# Reading an antibody interface with nucleoid-associated protein GTN53_24590

The starting design is an antibody Fv that sits across a glycine-rich loop of the bacterial nucleoid-associated protein GTN53_24590, reaching the neighbouring strands and helices. All structures and binding outcomes here are computed, not measured.

Target: MAKMPNMNQIMKMAQDMSRKMEEQMDAIEVEGNAGGGMVKVTMNGHKNVLGVEISKEVVDPEDIEMLQDLVTAAVNDALAKVDEQMKDSVGLPGGLPGMPDGFPFPGM

Starting design: VH: EVQLVESGGGLVQPGGSLRLSCAASGFTSNRYTMHWVRQAPGKGLEWVASILASTRKTSYADSVKGRFTISADTSKNTAYLQMNSLRAEDTAVYYCARLELPVRGNIHDRFYWGQGTLVTVSS VL: DIQMTQSPSSLSASVGDRVTITCRASQSSSLDVAWYQQKPGKAPKLLIYSTTILESGVPSRFSGSRSGTDFTLTISSLQPEDFATYYCQQSSELPLTFGQGTKVEIK

Folding the sequences together gives this model.
Amino acid sequence: MAKMPNMNQIMKMAQDMSRKMEEQMDAIEVEGNAGGGMVKVTMNGHKNVLGVEISKEVVDPEDIEMLQDLVTAAVNDALAKVDEQMKDSVGLPGGLPGMPDGFPFPGM
Amino acid sequence: EVQLVESGGGLVQPGGSLRLSCAASGFTSNRYTMHWVRQAPGKGLEWVASILASTRKTSYADSVKGRFTISADTSKNTAYLQMNSLRAEDTAVYYCARLELPVRGNIHDRFYWGQGTLVTVSS
Amino acid sequence: DIQMTQSPSSLSASVGDRVTITCRASQSSSLDVAWYQQKPGKAPKLLIYSTTILESGVPSRFSGSRSGTDFTLTISSLQPEDFATYYCQQSSELPLTFGQGTKVEIK
Repeated sequence: MAKMPNMNQIMKMAQDMSRKMEEQMDAIEVEGNAGGGMVKVTMNGHKNVLGVEISKEVVDPEDIEMLQDLVTAAVNDALAKVDEQMKDSVGLPGGLPGMPDGFPFPGM
Repeated sequence: EVQLVESGGGLVQPGGSLRLSCAASGFTSNRYTMHWVRQAPGKGLEWVASILASTRKTSYADSVKGRFTISADTSKNTAYLQMNSLRAEDTAVYYCARLELPVRGNIHDRFYWGQGTLVTVSS
Repeated sequence: DIQMTQSPSSLSASVGDRVTITCRASQSSSLDVAWYQQKPGKAPKLLIYSTTILESGVPSRFSGSRSGTDFTLTISSLQPEDFATYYCQQSSELPLTFGQGTKVEIK
């Protein structure tokens, strides 16, 4: 005897997936890096910058552009790493949480 | 075309000194770090020292600290490694490597390597 | 310091084989890793930088990936010119550290 999921069961599955997706995004934390670690940017799965670490070695009042370029590179590196981890955490590019058809991807 | 060329290697007795040079050509940025990395015969790669060219700030591996000094002359596009109190275990091919720092939206660190110079420390 | 533990230390493979080499970082972090190929008497040649980016002029059969603290170099179909020693390198902080090397030999 097989029961087909009713609308309430489908809605519950969708809510559980959405909550799990949000938890995964909250849990993702990456570190963008530039200049061999002289500037580091911490970012979460929502792409919020959580912090910036700057080595004293790159702080030069006579060359502020170097620091600006390093920070820019570190932010962009962090953005790329968030995208990479989101892809790994969800298991599929472009998959949407809360859709039952999006769950069963064998061999991923 | 970018190029790094090491020179100054040779045979030296324990306790002796050598000065290695790394001449860079073809690079257009003044924002870089220079590194010395060595490889003992039949062994892997070991970082030795680094310098940020613009600020002259340096770092050293524990195994060479106090004996080796890295420096850079940006007007000649050349980095140096002064090696004092040499030991048999310092025998290696010494590579220089240049890390180009990101400029205007590039997000990736990129290393360039020379071809190496052999230092042999032997009685 | 971040230590890179590379495995295997050597492997034998035939032309056309898929080859996988792994480096494990001692810390769980978002490291950047480079991969190098070295032939006897030659300097290391850059293959992959920033973990996944293929260096210009390097054949597309080479690829890099990350899973947690494990970094992988893959050669999808080994060619005769690919028999060499391979090293990983983390470049996210000083000291720069390298894997111990993996020698890929003809079977």

HC and LC mark the binder's heavy and light chains, each numbered sequentially. HC D109 hydrogen-bonds to the target loop at G35 and G36, while HC L101, P102 and I107 make nonpolar contacts nearby. HC R31 meets an acidic patch, and LC S30 and D32 engage target K81.

## D to N at LC position 32

Does D to N at LC position 32 improve binding, or is it a liability? It improves predicted binding, and this variant becomes the parent sequence. In CDR-L1, the aspartate forms a salt bridge with target K81 but lies near negatively charged D77. Asparagine holds K81 through a hydrogen bond, probably relieving that repulsion.

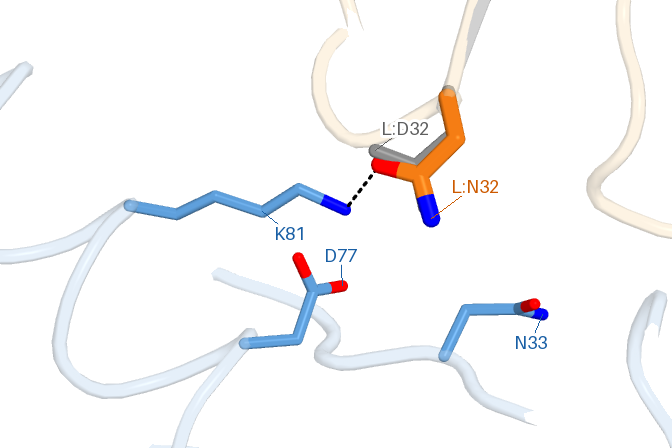
LC D32N, old side chain gray and new orange, with target N33, D77 and K81 in blue. Dashes in these pictures mark polar contacts in a single prediction; the text counts only contacts that most of the models share.

## S to K at LC position 30, L to I at LC position 94

Is the variant with LC K30 and I94 going to bind worse? Yes, far worse in the prediction. LC K30 rests against target V30 and loses serine's hydrogen bond to the E31 backbone, a plausible cost. Either residue at LC position 94 only grazes target G36, though neither substitution is tested alone.

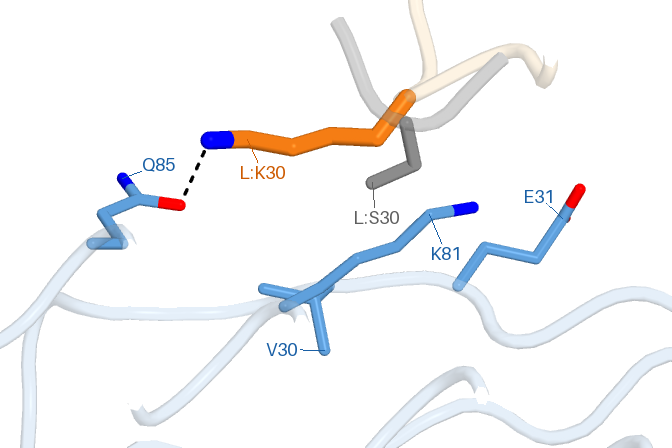
LC S30K with target V30, E31, K81 and Q85.

## S to K at HC position 54, T to N at HC position 55

With HC K54 and N55, would the binder hold on more firmly? No, it is predicted to hold about as firmly. In CDR-H2, marginal contacts give way to a lysine salt bridge with target D63 and an asparagine hydrogen bond to the E57 backbone, without evident benefit. Neither is kept.

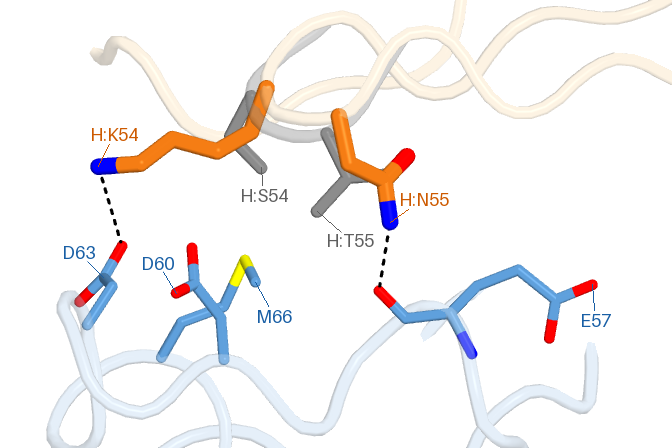
HC S54K and T55N with target E57, D60, D63 and M66.

## S to Q at HC position 54, N to Y at LC position 32

Does pairing HC Q54 with LC Y32 help, or is it a liability? It's a large predicted liability. Beforehand, HC S54 brushes target M66 and LC N32 hydrogen-bonds to target K81. The variant cannot be placed reliably on the target, so contacts cannot assign the blame.

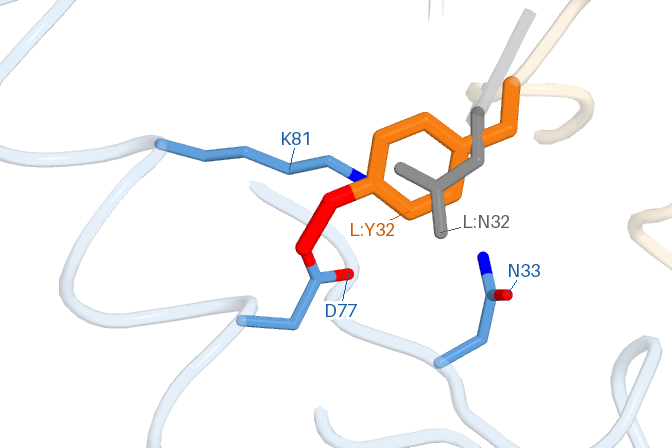
LC N32Y with target N33, D77 and K81.

## S to K at HC position 54

Will HC K54 alone make binding worse? No, computed binding is about equal. Where serine skims target M66, lysine lies against it and pairs with D63. Such a salt bridge may barely repay the cost of shedding water, and the parent sequence stands.

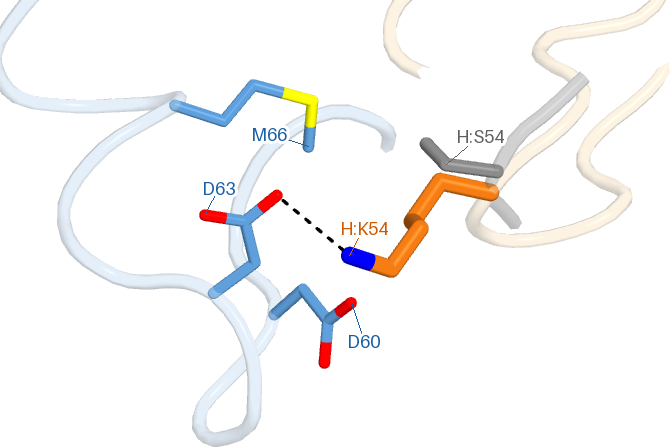
HC S54K with target D60, D63 and M66.

## S to W at LC position 30, N to F at LC position 32

Given LC W30 and F32, would the binder grip more firmly? No, less firmly, as modelled. Tryptophan spreads over target V30, E31, K81 and Q85, and phenylalanine meets N33 and D77. However, the old side chains' hydrogen bonds to target E31 and K81 vanish, as does the one from HC D109 to target G35. Added bulk apparently cannot replace them.

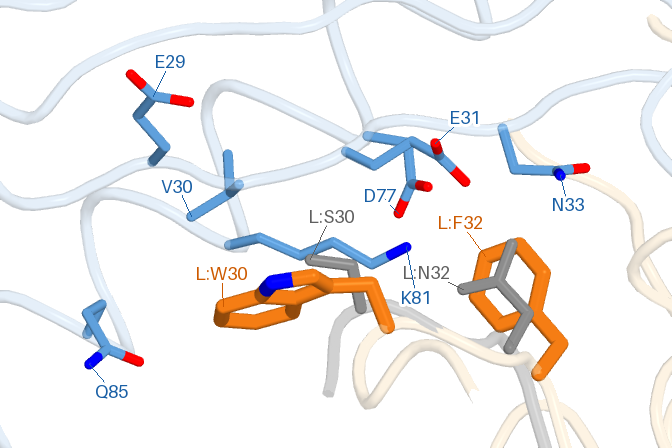
LC S30W and N32F with target V30, E31, N33, D77, K81 and Q85.

## L to F at HC position 101, I to L at HC position 107

Do HC F101 and L107 improve binding, or are they a liability? They improve modelled binding, and both enter the parent sequence. In CDR-H3, HC F101 keeps target G35 and trades M38 for helical M66 and L70. HC L107 adds target T72 to A73 and N76. Better coverage of the helix's nonpolar face may explain their joint gain.

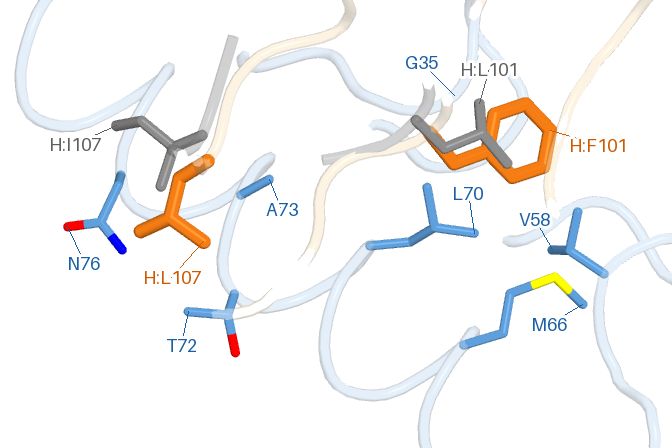
HC L101F and I107L with target G35, M66, L70, T72, A73 and N76.

## L to I at HC position 52, L to Y at HC position 107

Is the variant with HC I52 and Y107 going to bind worse? No, it is expected to bind about equally. Isoleucine preserves leucine's contacts with target M38 and E57, while tyrosine retains A73 and N76 but drops T72. Nearby, HC T55 gains a hydrogen bond and HC K57 loses a salt bridge, perhaps offsetting each other. Neither substitution carries forward.

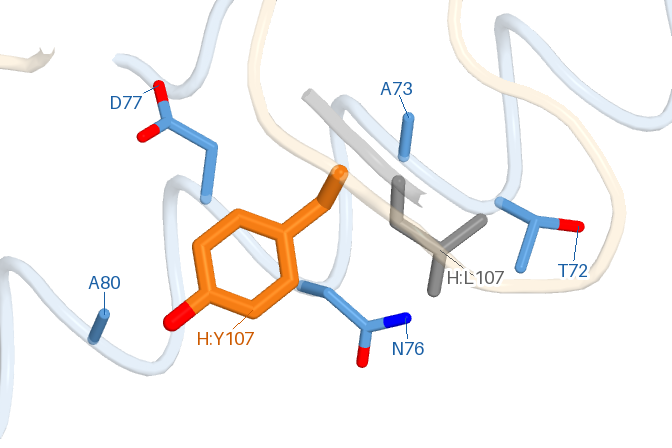
HC L107Y with target T72, A73, N76 and D77.

## V to T at HC position 103, S to D at LC position 92

Would HC T103 and LC D92 give a firmer hold? Yes, the predicted hold is firmer, and both join the parent sequence. Threonine, like valine, hardly reaches target D69. In CDR-L3, LC D92 settles against target N33, keeping its backbone hydrogen bond there but losing the one to G37. HC L99 gains contact with target G35, while LC E93 loses its salt bridge to target K40. These mixed changes leave the improvement unexplained.

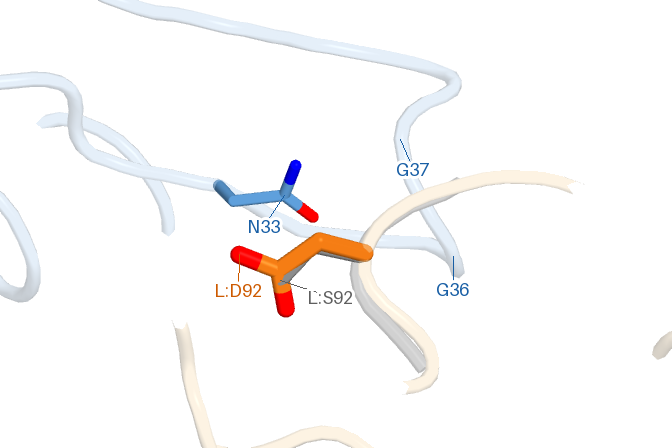
LC S92D with target N33, G36 and G37.

## T to N at HC position 55

Does HC N55 help binding or hinder it? Neither; the prediction is neutral, and threonine stays. Threonine leans on target E57 whereas asparagine hydrogen-bonds to it, seemingly an even trade.

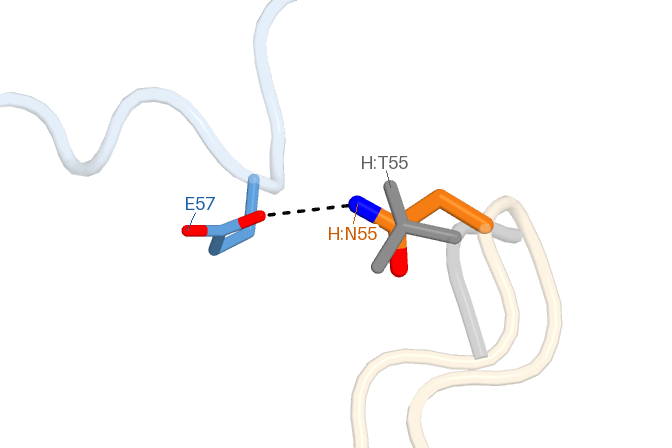
HC T55N with target E57.

## R to L at HC position 56

Is the HC L56 variant going to bind worse? No, about equally, by the computation. Neither arginine nor leucine makes lasting target contact from this CDR-H2 position, and arginine remains.

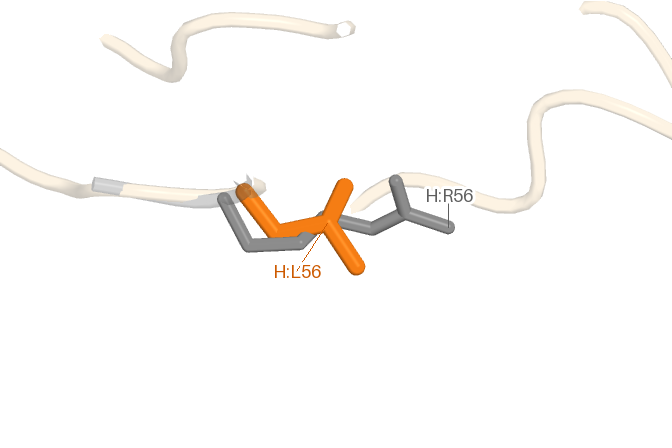
HC R56L, with no target residue close enough to draw.

## S to K at HC position 54, L to E at HC position 107

If it carried HC K54 and E107, would the binder hold more firmly? No, its modelled hold is much as before. Lysine reaches target D60 and D63 with salt bridges that serine lacks, and glutamate replaces leucine's packing against N76 with a hydrogen bond. The extra polar contacts bring no evident advantage, and neither substitution is retained.

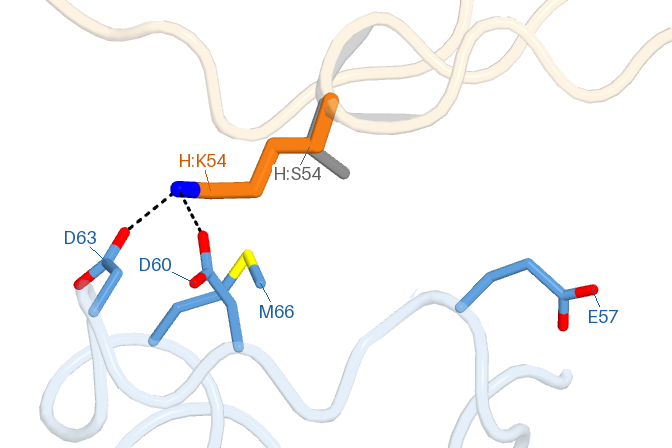
HC S54K with target E57, D60, D63 and M66.

## E to D at LC position 55

Is LC D55 an improvement or a liability? Neither; it's predicted to be neutral. Neither acidic side chain consistently reaches the target from CDR-L2, so shortening it probably matters little, although HC L99 slips off target G35. Glutamate stays.

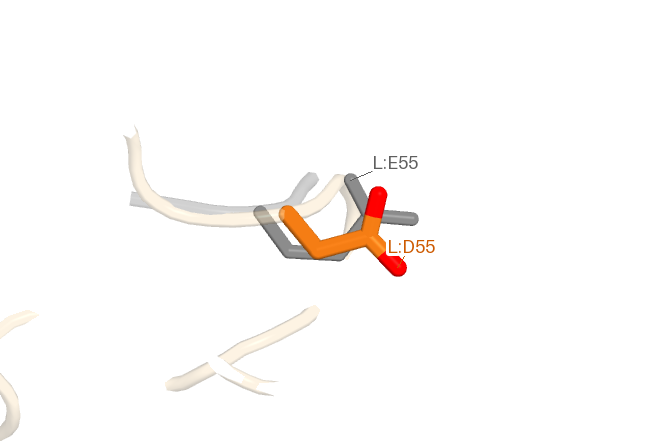
LC E55D, with no target residue near enough to show.

## F to L at HC position 101, S to N at LC position 91

Will the variant with HC L101 and LC N91 bind worse? Yes, predicted binding is worse. Leucine returns to target M38 and gives up M66 and L70, while LC N91, like serine, only skirts the glycine loop. This suggests the ring's helix contacts matter, though HC position 101 never changes alone.

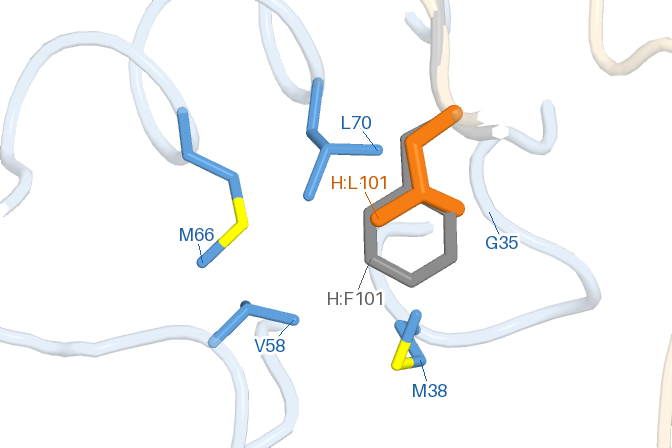
HC F101L with target G35, M38, M66 and L70.

## D to Y at HC position 109, S to D at LC position 91

Would HC Y109 and LC D91 tighten the grip? No, the predicted grip is far looser. Tyrosine hydrogen-bonds to target N33 but forfeits aspartate's bonds to the G35 and G36 backbone. That loss is a likely cause, although LC D91, still only grazing the loop, adds a charge that could contribute.

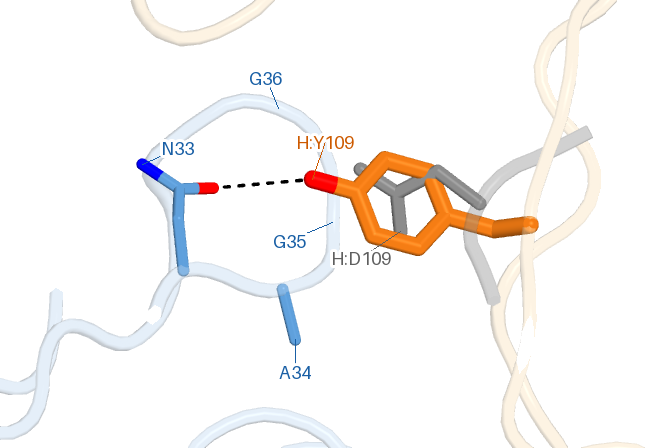
HC D109Y with target N33, A34, G35 and G36.

## The resulting design and what the target favors

The best design carries LC N32 and D92 with HC F101, T103 and L107. It is predicted to bind far better than the start, with a confidently modelled interface.

Final design: VH: EVQLVESGGGLVQPGGSLRLSCAASGFTSNRYTMHWVRQAPGKGLEWVASILASTRKTSYADSVKGRFTISADTSKNTAYLQMNSLRAEDTAVYYCARLEFPTRGNLHDRFYWGQGTLVTVSS VL: DIQMTQSPSSLSASVGDRVTITCRASQSSSLNVAWYQQKPGKAPKLLIYSTTILESGVPSRFSGSRSGTDFTLTISSLQPEDFATYYCQQSDELPLTFGQGTKVEIK

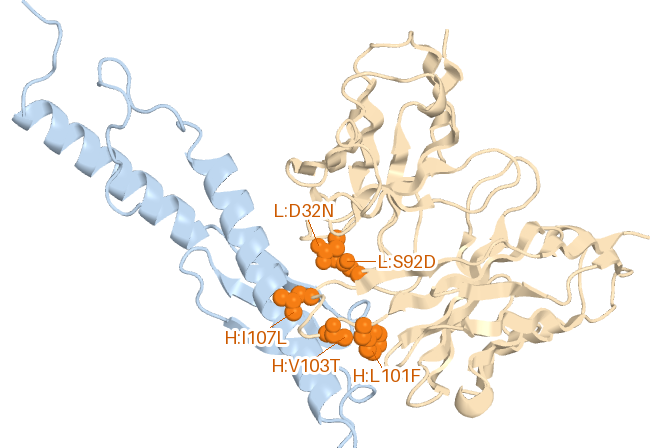
The final complex, target pale blue and binder pale orange, with side chains changed from the start as orange spheres.

The predictions favor a compact hydrogen-bond acceptor at HC position 109 for the target's glycine loop, and an aromatic ring at HC position 101 for target M66 and L70. In CDR-L1 they favor small, neutral polar side chains: LC S30 for target E31, and LC N32 for target D77 and K81. Only that asparagine's benefit is isolated, while HC T103 and LC D92 are supported as a pair.

HC R31 and LC R66 supply positive charge to acidic target residues, and HC P102 covers target L70 and A73, though none is varied. HC positions 52, 55, 56 and 107 appear tolerant, and salt bridges from HC position 54 add little. The predictions argue against bulky residues at LC positions 30 and 32, and against surrendering the hydrogen bonds of HC D109.